Mutating a nanobody against a PaaI family thioesterase

The target is a PaaI family thioesterase from Alloalcanivorax, possibly one domain of the full protein. The binding site spans several strands, nearby loops and the N-terminal helix, mixing hydrophobic patches with many charged side chains.

Target sequence: MGQFDRIAEMMTPPFLRLLGVETVSIESGRVVSRLPVREALHQQNGYVHAGAVGTLADHTAGAAAGTLLDDAHMPLTAEYKVNMLRPALGVALVCEATVLKAGRALTVAESEVFAEDEQGQRKLIAKATVTLAIVPVR

Starting nanobody (VHH): EVQLVESGGGQVETGGSLRLSCQASGSTFSLYSMAWFRQRPGKEREFVATISAKEGTTTYGSSVKGRFTISRDNAKSTVYLQMNSLKPEDTAVYYCYAYYRGSGSWGQGTQVTVSS

All structures and binding outcomes here are computed predictions, with no measurements behind them. Numbering runs sequentially along each chain and follows no antibody scheme. Residues belong to the binder unless marked as the target's. Each mutant is made from, and compared with, the incumbent, the best design so far.

S52 in CDR2 rests against target E27. Is S52I tolerated without loss of affinity? No, predicted affinity falls sharply. No reliable bound pose emerges, perhaps because a bulky hydrocarbon is a poor neighbour for the carboxylate.

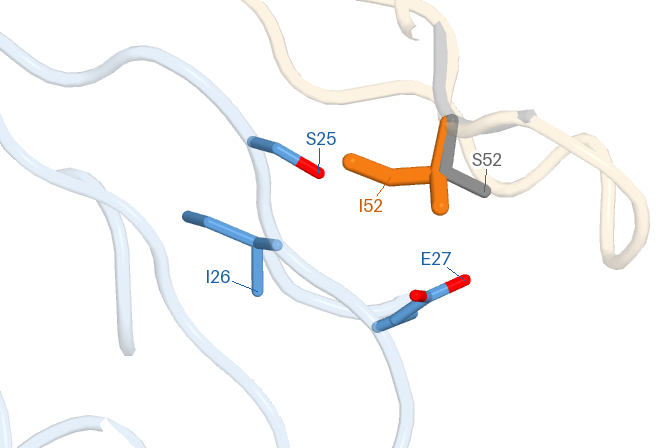
S52I is overlaid on the earlier pose near target S25, I26 and E27, with the old side chain gray, the new one orange and the target blue. Throughout, dashed lines are the polar contacts of just the one model drawn; a bond that most other predictions lack is treated as absent in the text.

T59 in CDR2 touches target A8 and I26, while Y97 in CDR3 touches target V24. How would you characterise the impact of T59W/Y97W on the bound state? It is predicted to be destabilised. The binder's placement becomes uncertain, and either tryptophan may be too large.

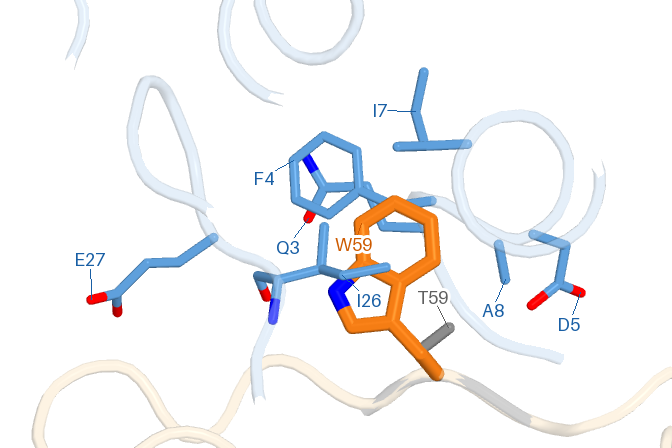
T59W is overlaid on the earlier pose near target F4, A8 and I26.

In CDR2, T50 touches target V24 and hydrogen-bonds to its backbone, while T57 lies against target F4. Is T50R/T57D a tighter or a looser binder than the incumbent? Looser, by prediction. No dependable pose is found, possibly because charges replace neutral side chains beside hydrophobic residues.

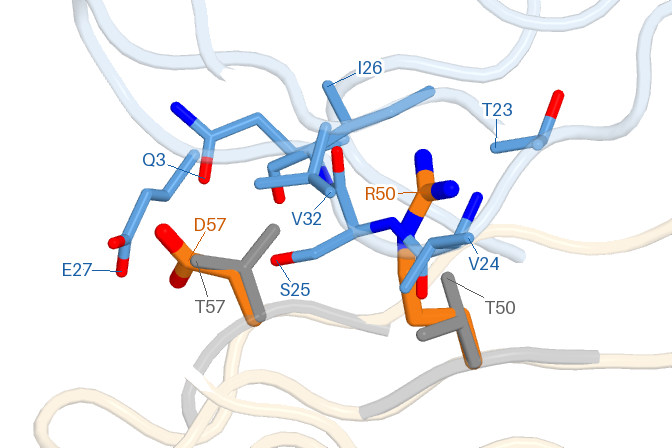
T50R/T57D is overlaid on the earlier pose near target Q3, V24 and E27.

T50 bonds to the backbone of target V24, whereas S105 in CDR3 has no lasting contact. Is the interaction likely to be reinforced by T50I/S105E? No, it is predicted to be badly undermined. The pose is unresolved. Isoleucine lacks threonine's hydroxyl, a plausible cause, though S105E may contribute.

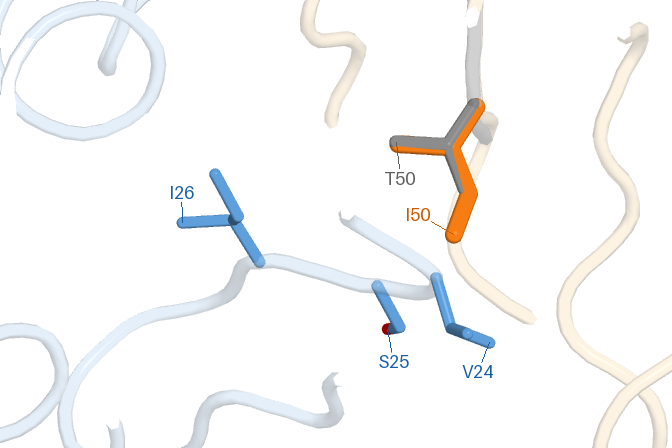
T50I is overlaid on the earlier pose near target V24, S25 and I26.

Y99 in CDR3 contacts target V24, V32, V94 and E96, hydrogen-bonding to the last. Might Y99H be expected to bind more poorly? No, it is predicted to bind better, and becomes the incumbent. H99 still touches target V24 and V32 and now hydrogen-bonds to target R122. Elsewhere, R45 gains a salt bridge to target E22, T58 a backbone hydrogen bond to target Q3, and Y60 contact with target D5. The smaller ring may let the whole binder settle more closely.

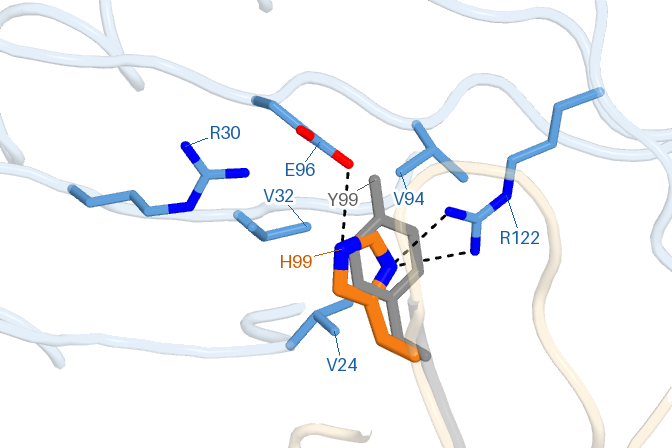
Y99H is shown with target V24, V32, E96 and R122.

T57 now touches target Q3 and F4. R101 in CDR3 forms a salt bridge with target E112, leans on target F114 and bonds through its backbone to target R122. Does T57S/R101K give better affinity than the incumbent has? Yes, far better predicted affinity, and both mutations carry forward. S57 hydrogen-bonds to target Q3 and still touches target F4, while K101 preserves the arginine's contacts. The new bond may help, but neither mutation is tested alone.

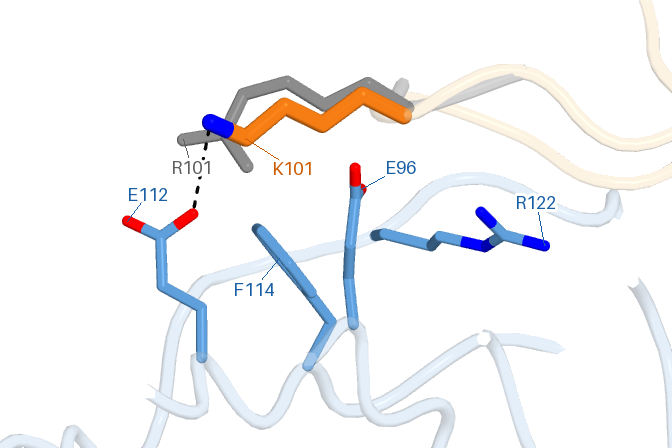
R101K is shown with target E112, F114 and R122.

H99 touches target V24 and V32 and bonds to target R122, while G104 in CDR3 pairs backbones with target G120. Is H99F/G104L tolerated without loss of affinity? No, much predicted affinity is lost. No convincing pose remains. Phenylalanine cannot make histidine's hydrogen bond, and leucine may disturb the backbone pairing.

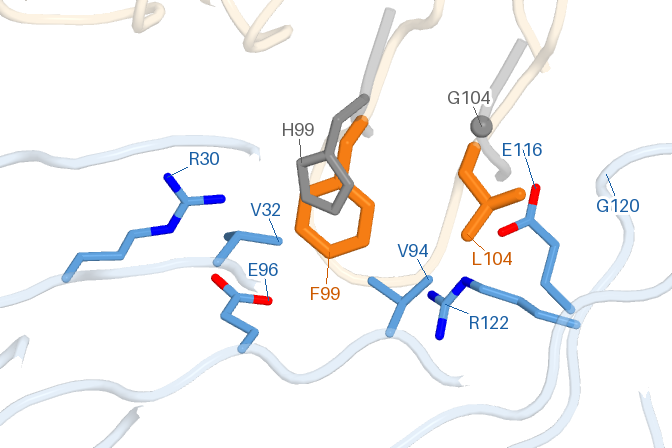
H99F/G104L is shown with target V32, G120 and R122.

S52 now hydrogen-bonds to target E27, and the backbone of S103 in CDR3 bonds to target R122. How does S52L/S103D affect the bound state? The modelled complex is strongly destabilised, with no settled pose. As with S52I, trading a small hydroxyl group for hydrophobic bulk is a likely cause, although S103D may share the blame.

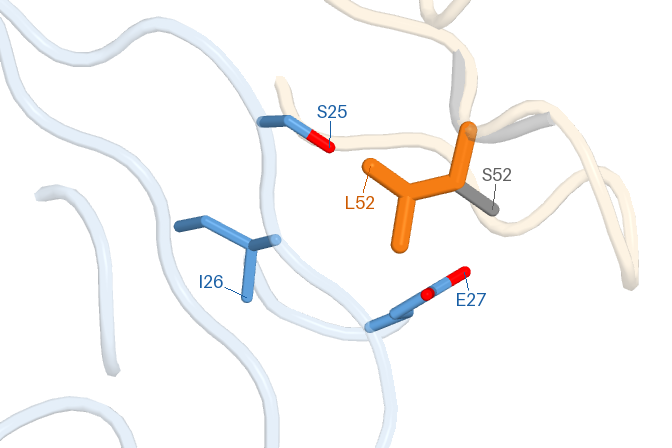
S52L is overlaid on the earlier pose near target S25, I26 and E27.

T50 bonds to the backbone of target V24 and touches target S25. Is T50N a tighter or a looser binder than the incumbent? Much looser, by prediction, and it cannot be placed reliably. Polarity alone seems insufficient here, and threonine's particular shape and reach probably matter.

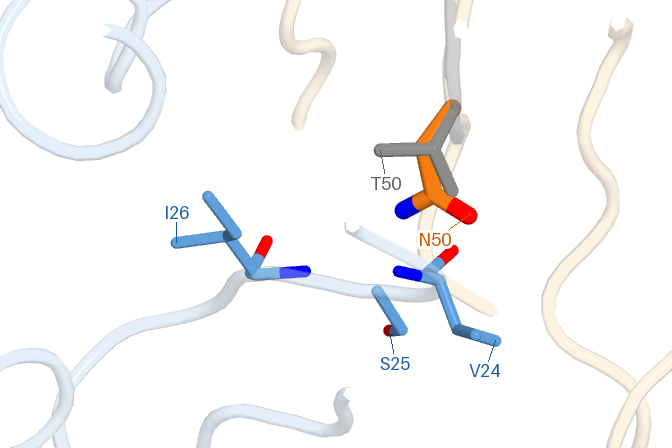
T50N is overlaid on the earlier pose near target V24, S25 and I26.

In CDR3, Y100 and G104 bond through their backbones to target R122 and G120, respectively. Is the interaction likely to be reinforced by Y100D/G104S? No, it is predicted to be undermined. Both bonds survive and S104 adds one to target E116, but Y97 loses its hydrogen bond to target R122. Aspartate may be unwelcome on this glutamate-rich surface.

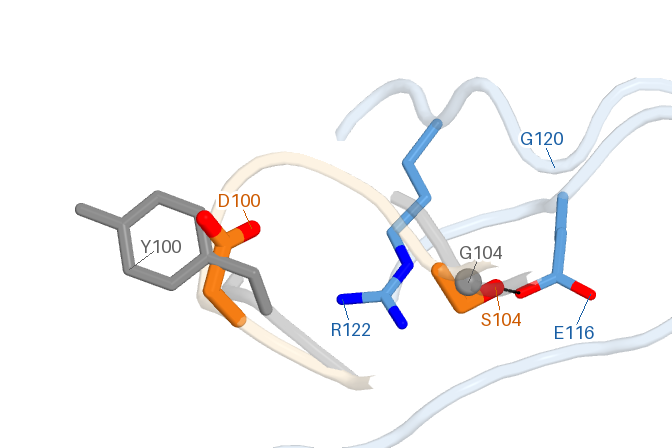
Y100D/G104S is shown with target E116, G120 and R122.

Y97 touches target V24 and bonds to target R122, with which G102 in CDR3 pairs backbones. Might Y97F/G102I be expected to bind more poorly? Yes, far poorer binding is expected. The pose becomes uncertain, perhaps because the tyrosine hydroxyl is gone or branched isoleucine strains the loop.

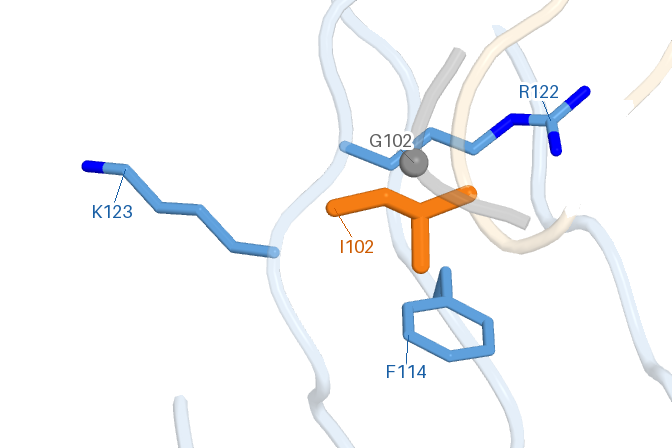
G102I is overlaid on the earlier pose near target F114, R122 and K123.

T59 sits against target F4 and I26, and the Y100 backbone bonds to target R122. Does T59M/Y100W give better affinity than the incumbent has? No, far poorer predicted affinity. M59 touches target A8, T23 and I26, and S57 gains contact with target E27. However, W100 has no stable contact and R45 loses its salt bridge to target E22. The larger side chains may shift the binder.

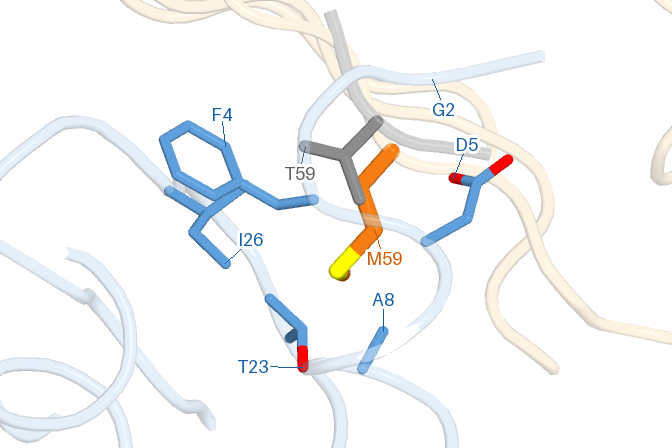
T59M is shown with target F4, A8, T23 and I26.

S33 in CDR1 only grazes target V24 and S25, while S57 bonds to target Q3 and touches target F4. Is S33G/S57D tolerated without loss of affinity? No, predicted affinity drops steeply, leaving no trustworthy pose. Together with T50R/T57D, this suggests that aspartate suits position 57 poorly, though neither mutant isolates it.

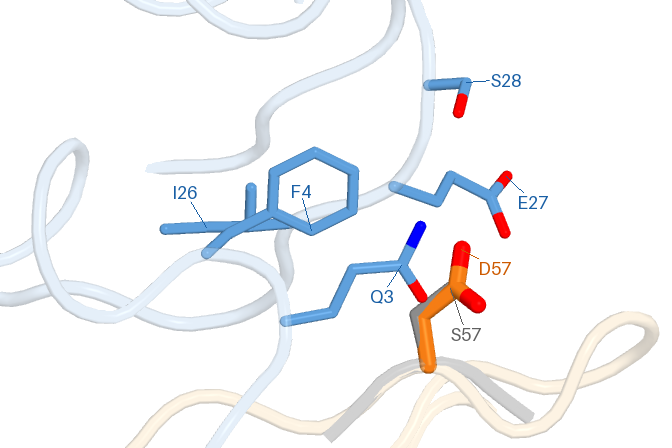
S57D is overlaid on the earlier pose near target Q3, F4 and E27.

Y100 and G102 both hold target R122 through their backbones. How would you characterise the impact of Y100R/G102R on the bound state? It is predicted to be stabilised, and this mutant becomes the incumbent. Both backbone bonds persist, and R102 now lies against target F114. That contact may help, as may either arginine's positive charge near the target's glutamates.

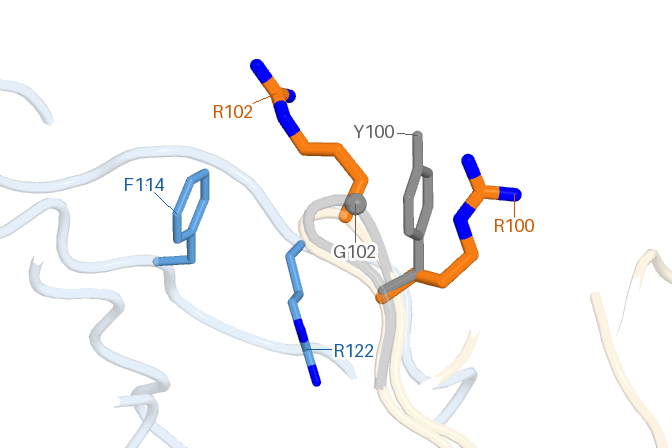
Y100R/G102R is shown with target F114 and R122.

T59 still contacts target F4 and I26. Is T59D a tighter or a looser binder than the incumbent? Far looser, by prediction, with no clear pose. Burying a carboxylate against these hydrophobic residues is probably costly.

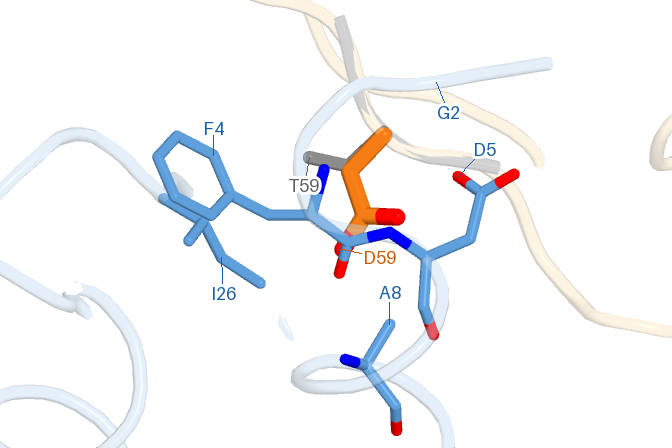
T59D is overlaid on the earlier pose near target F4, D5 and I26.

T50 bonds to the backbone of target V24, and S57 engages target Q3 and F4. Is the interaction likely to be reinforced by T50D/S57E? No, it is predicted to be severely undermined. No reliable complex emerges. Carboxylates cannot donate hydrogen bonds as hydroxyls do, and target E27 may repel them.

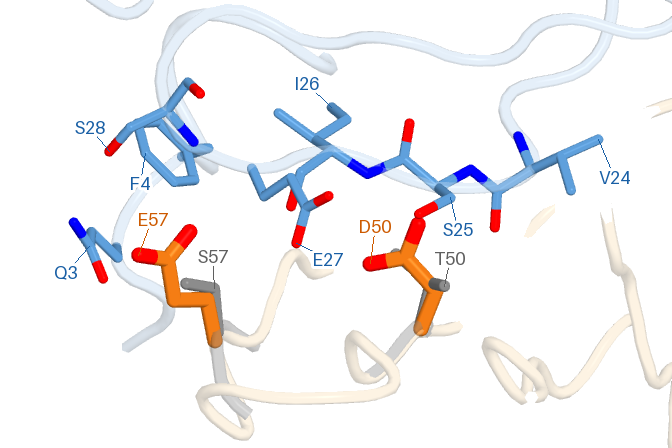
T50D/S57E is overlaid on the earlier pose near target Q3, F4, V24 and E27.

T50 holds the backbone of target V24, while R102 touches target F114 and pairs backbones with target R122. Might T50F/R102H be expected to bind more poorly? Yes, much poorer binding is expected, and the pose is undetermined. T50F is the likelier culprit given the other replacements there, but R102H cannot be cleared.

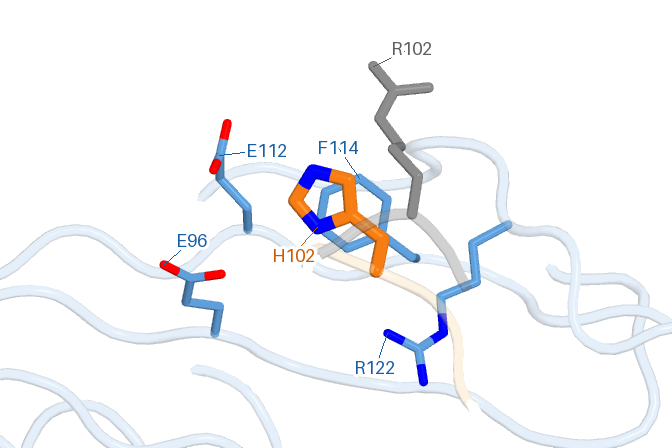
R102H is overlaid on the earlier pose near target E112, F114 and R122.

The best design overall is T57S/Y99H/Y100R/R101K/G102R. It has a confidently modelled interface and is predicted to bind far better than the starting nanobody.

Final sequence: EVQLVESGGGQVETGGSLRLSCQASGSTFSLYSMAWFRQRPGKEREFVATISAKEGSTTYGSSVKGRFTISRDNAKSTVYLQMNSLKPEDTAVYYCYAHRKRSGSWGQGTQVTVSS

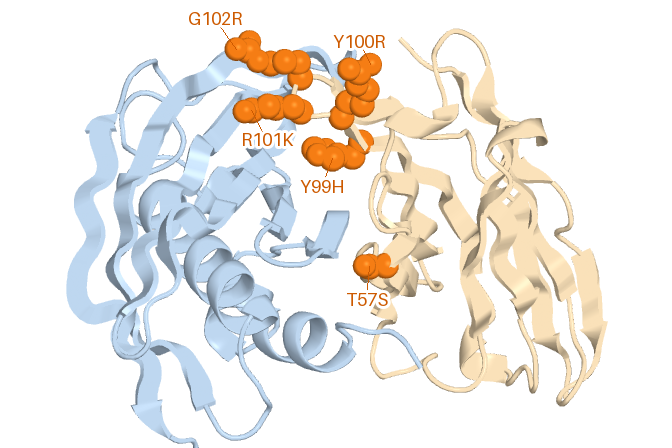
The final complex shows the target in pale blue and the binder in pale orange, with mutated side chains as orange spheres.

In CDR2, the predictions favor small hydroxyl-bearing side chains: T50 for the backbone of target V24, S52 for target E27, S57 for target Q3, and T59 against target F4 and I26. Single mutations support keeping T50, S52 and T59, whereas the evidence for S57 comes from pairs.

In CDR3, they favor rings that can both pack and hydrogen-bond, Y97 and H99, between target V24 and R122. Next come basic residues at 100 to 102, whose backbones hold target R122 while K101 pairs with target E112 and joins R102 against target F114. Glycine remains preferred at 104. Of these CDR3 choices, only H99 is tested alone. Overall, the predictions favor preserving the backbone hydrogen bonds and avoiding new acidic or bulky hydrophobic side chains in either loop.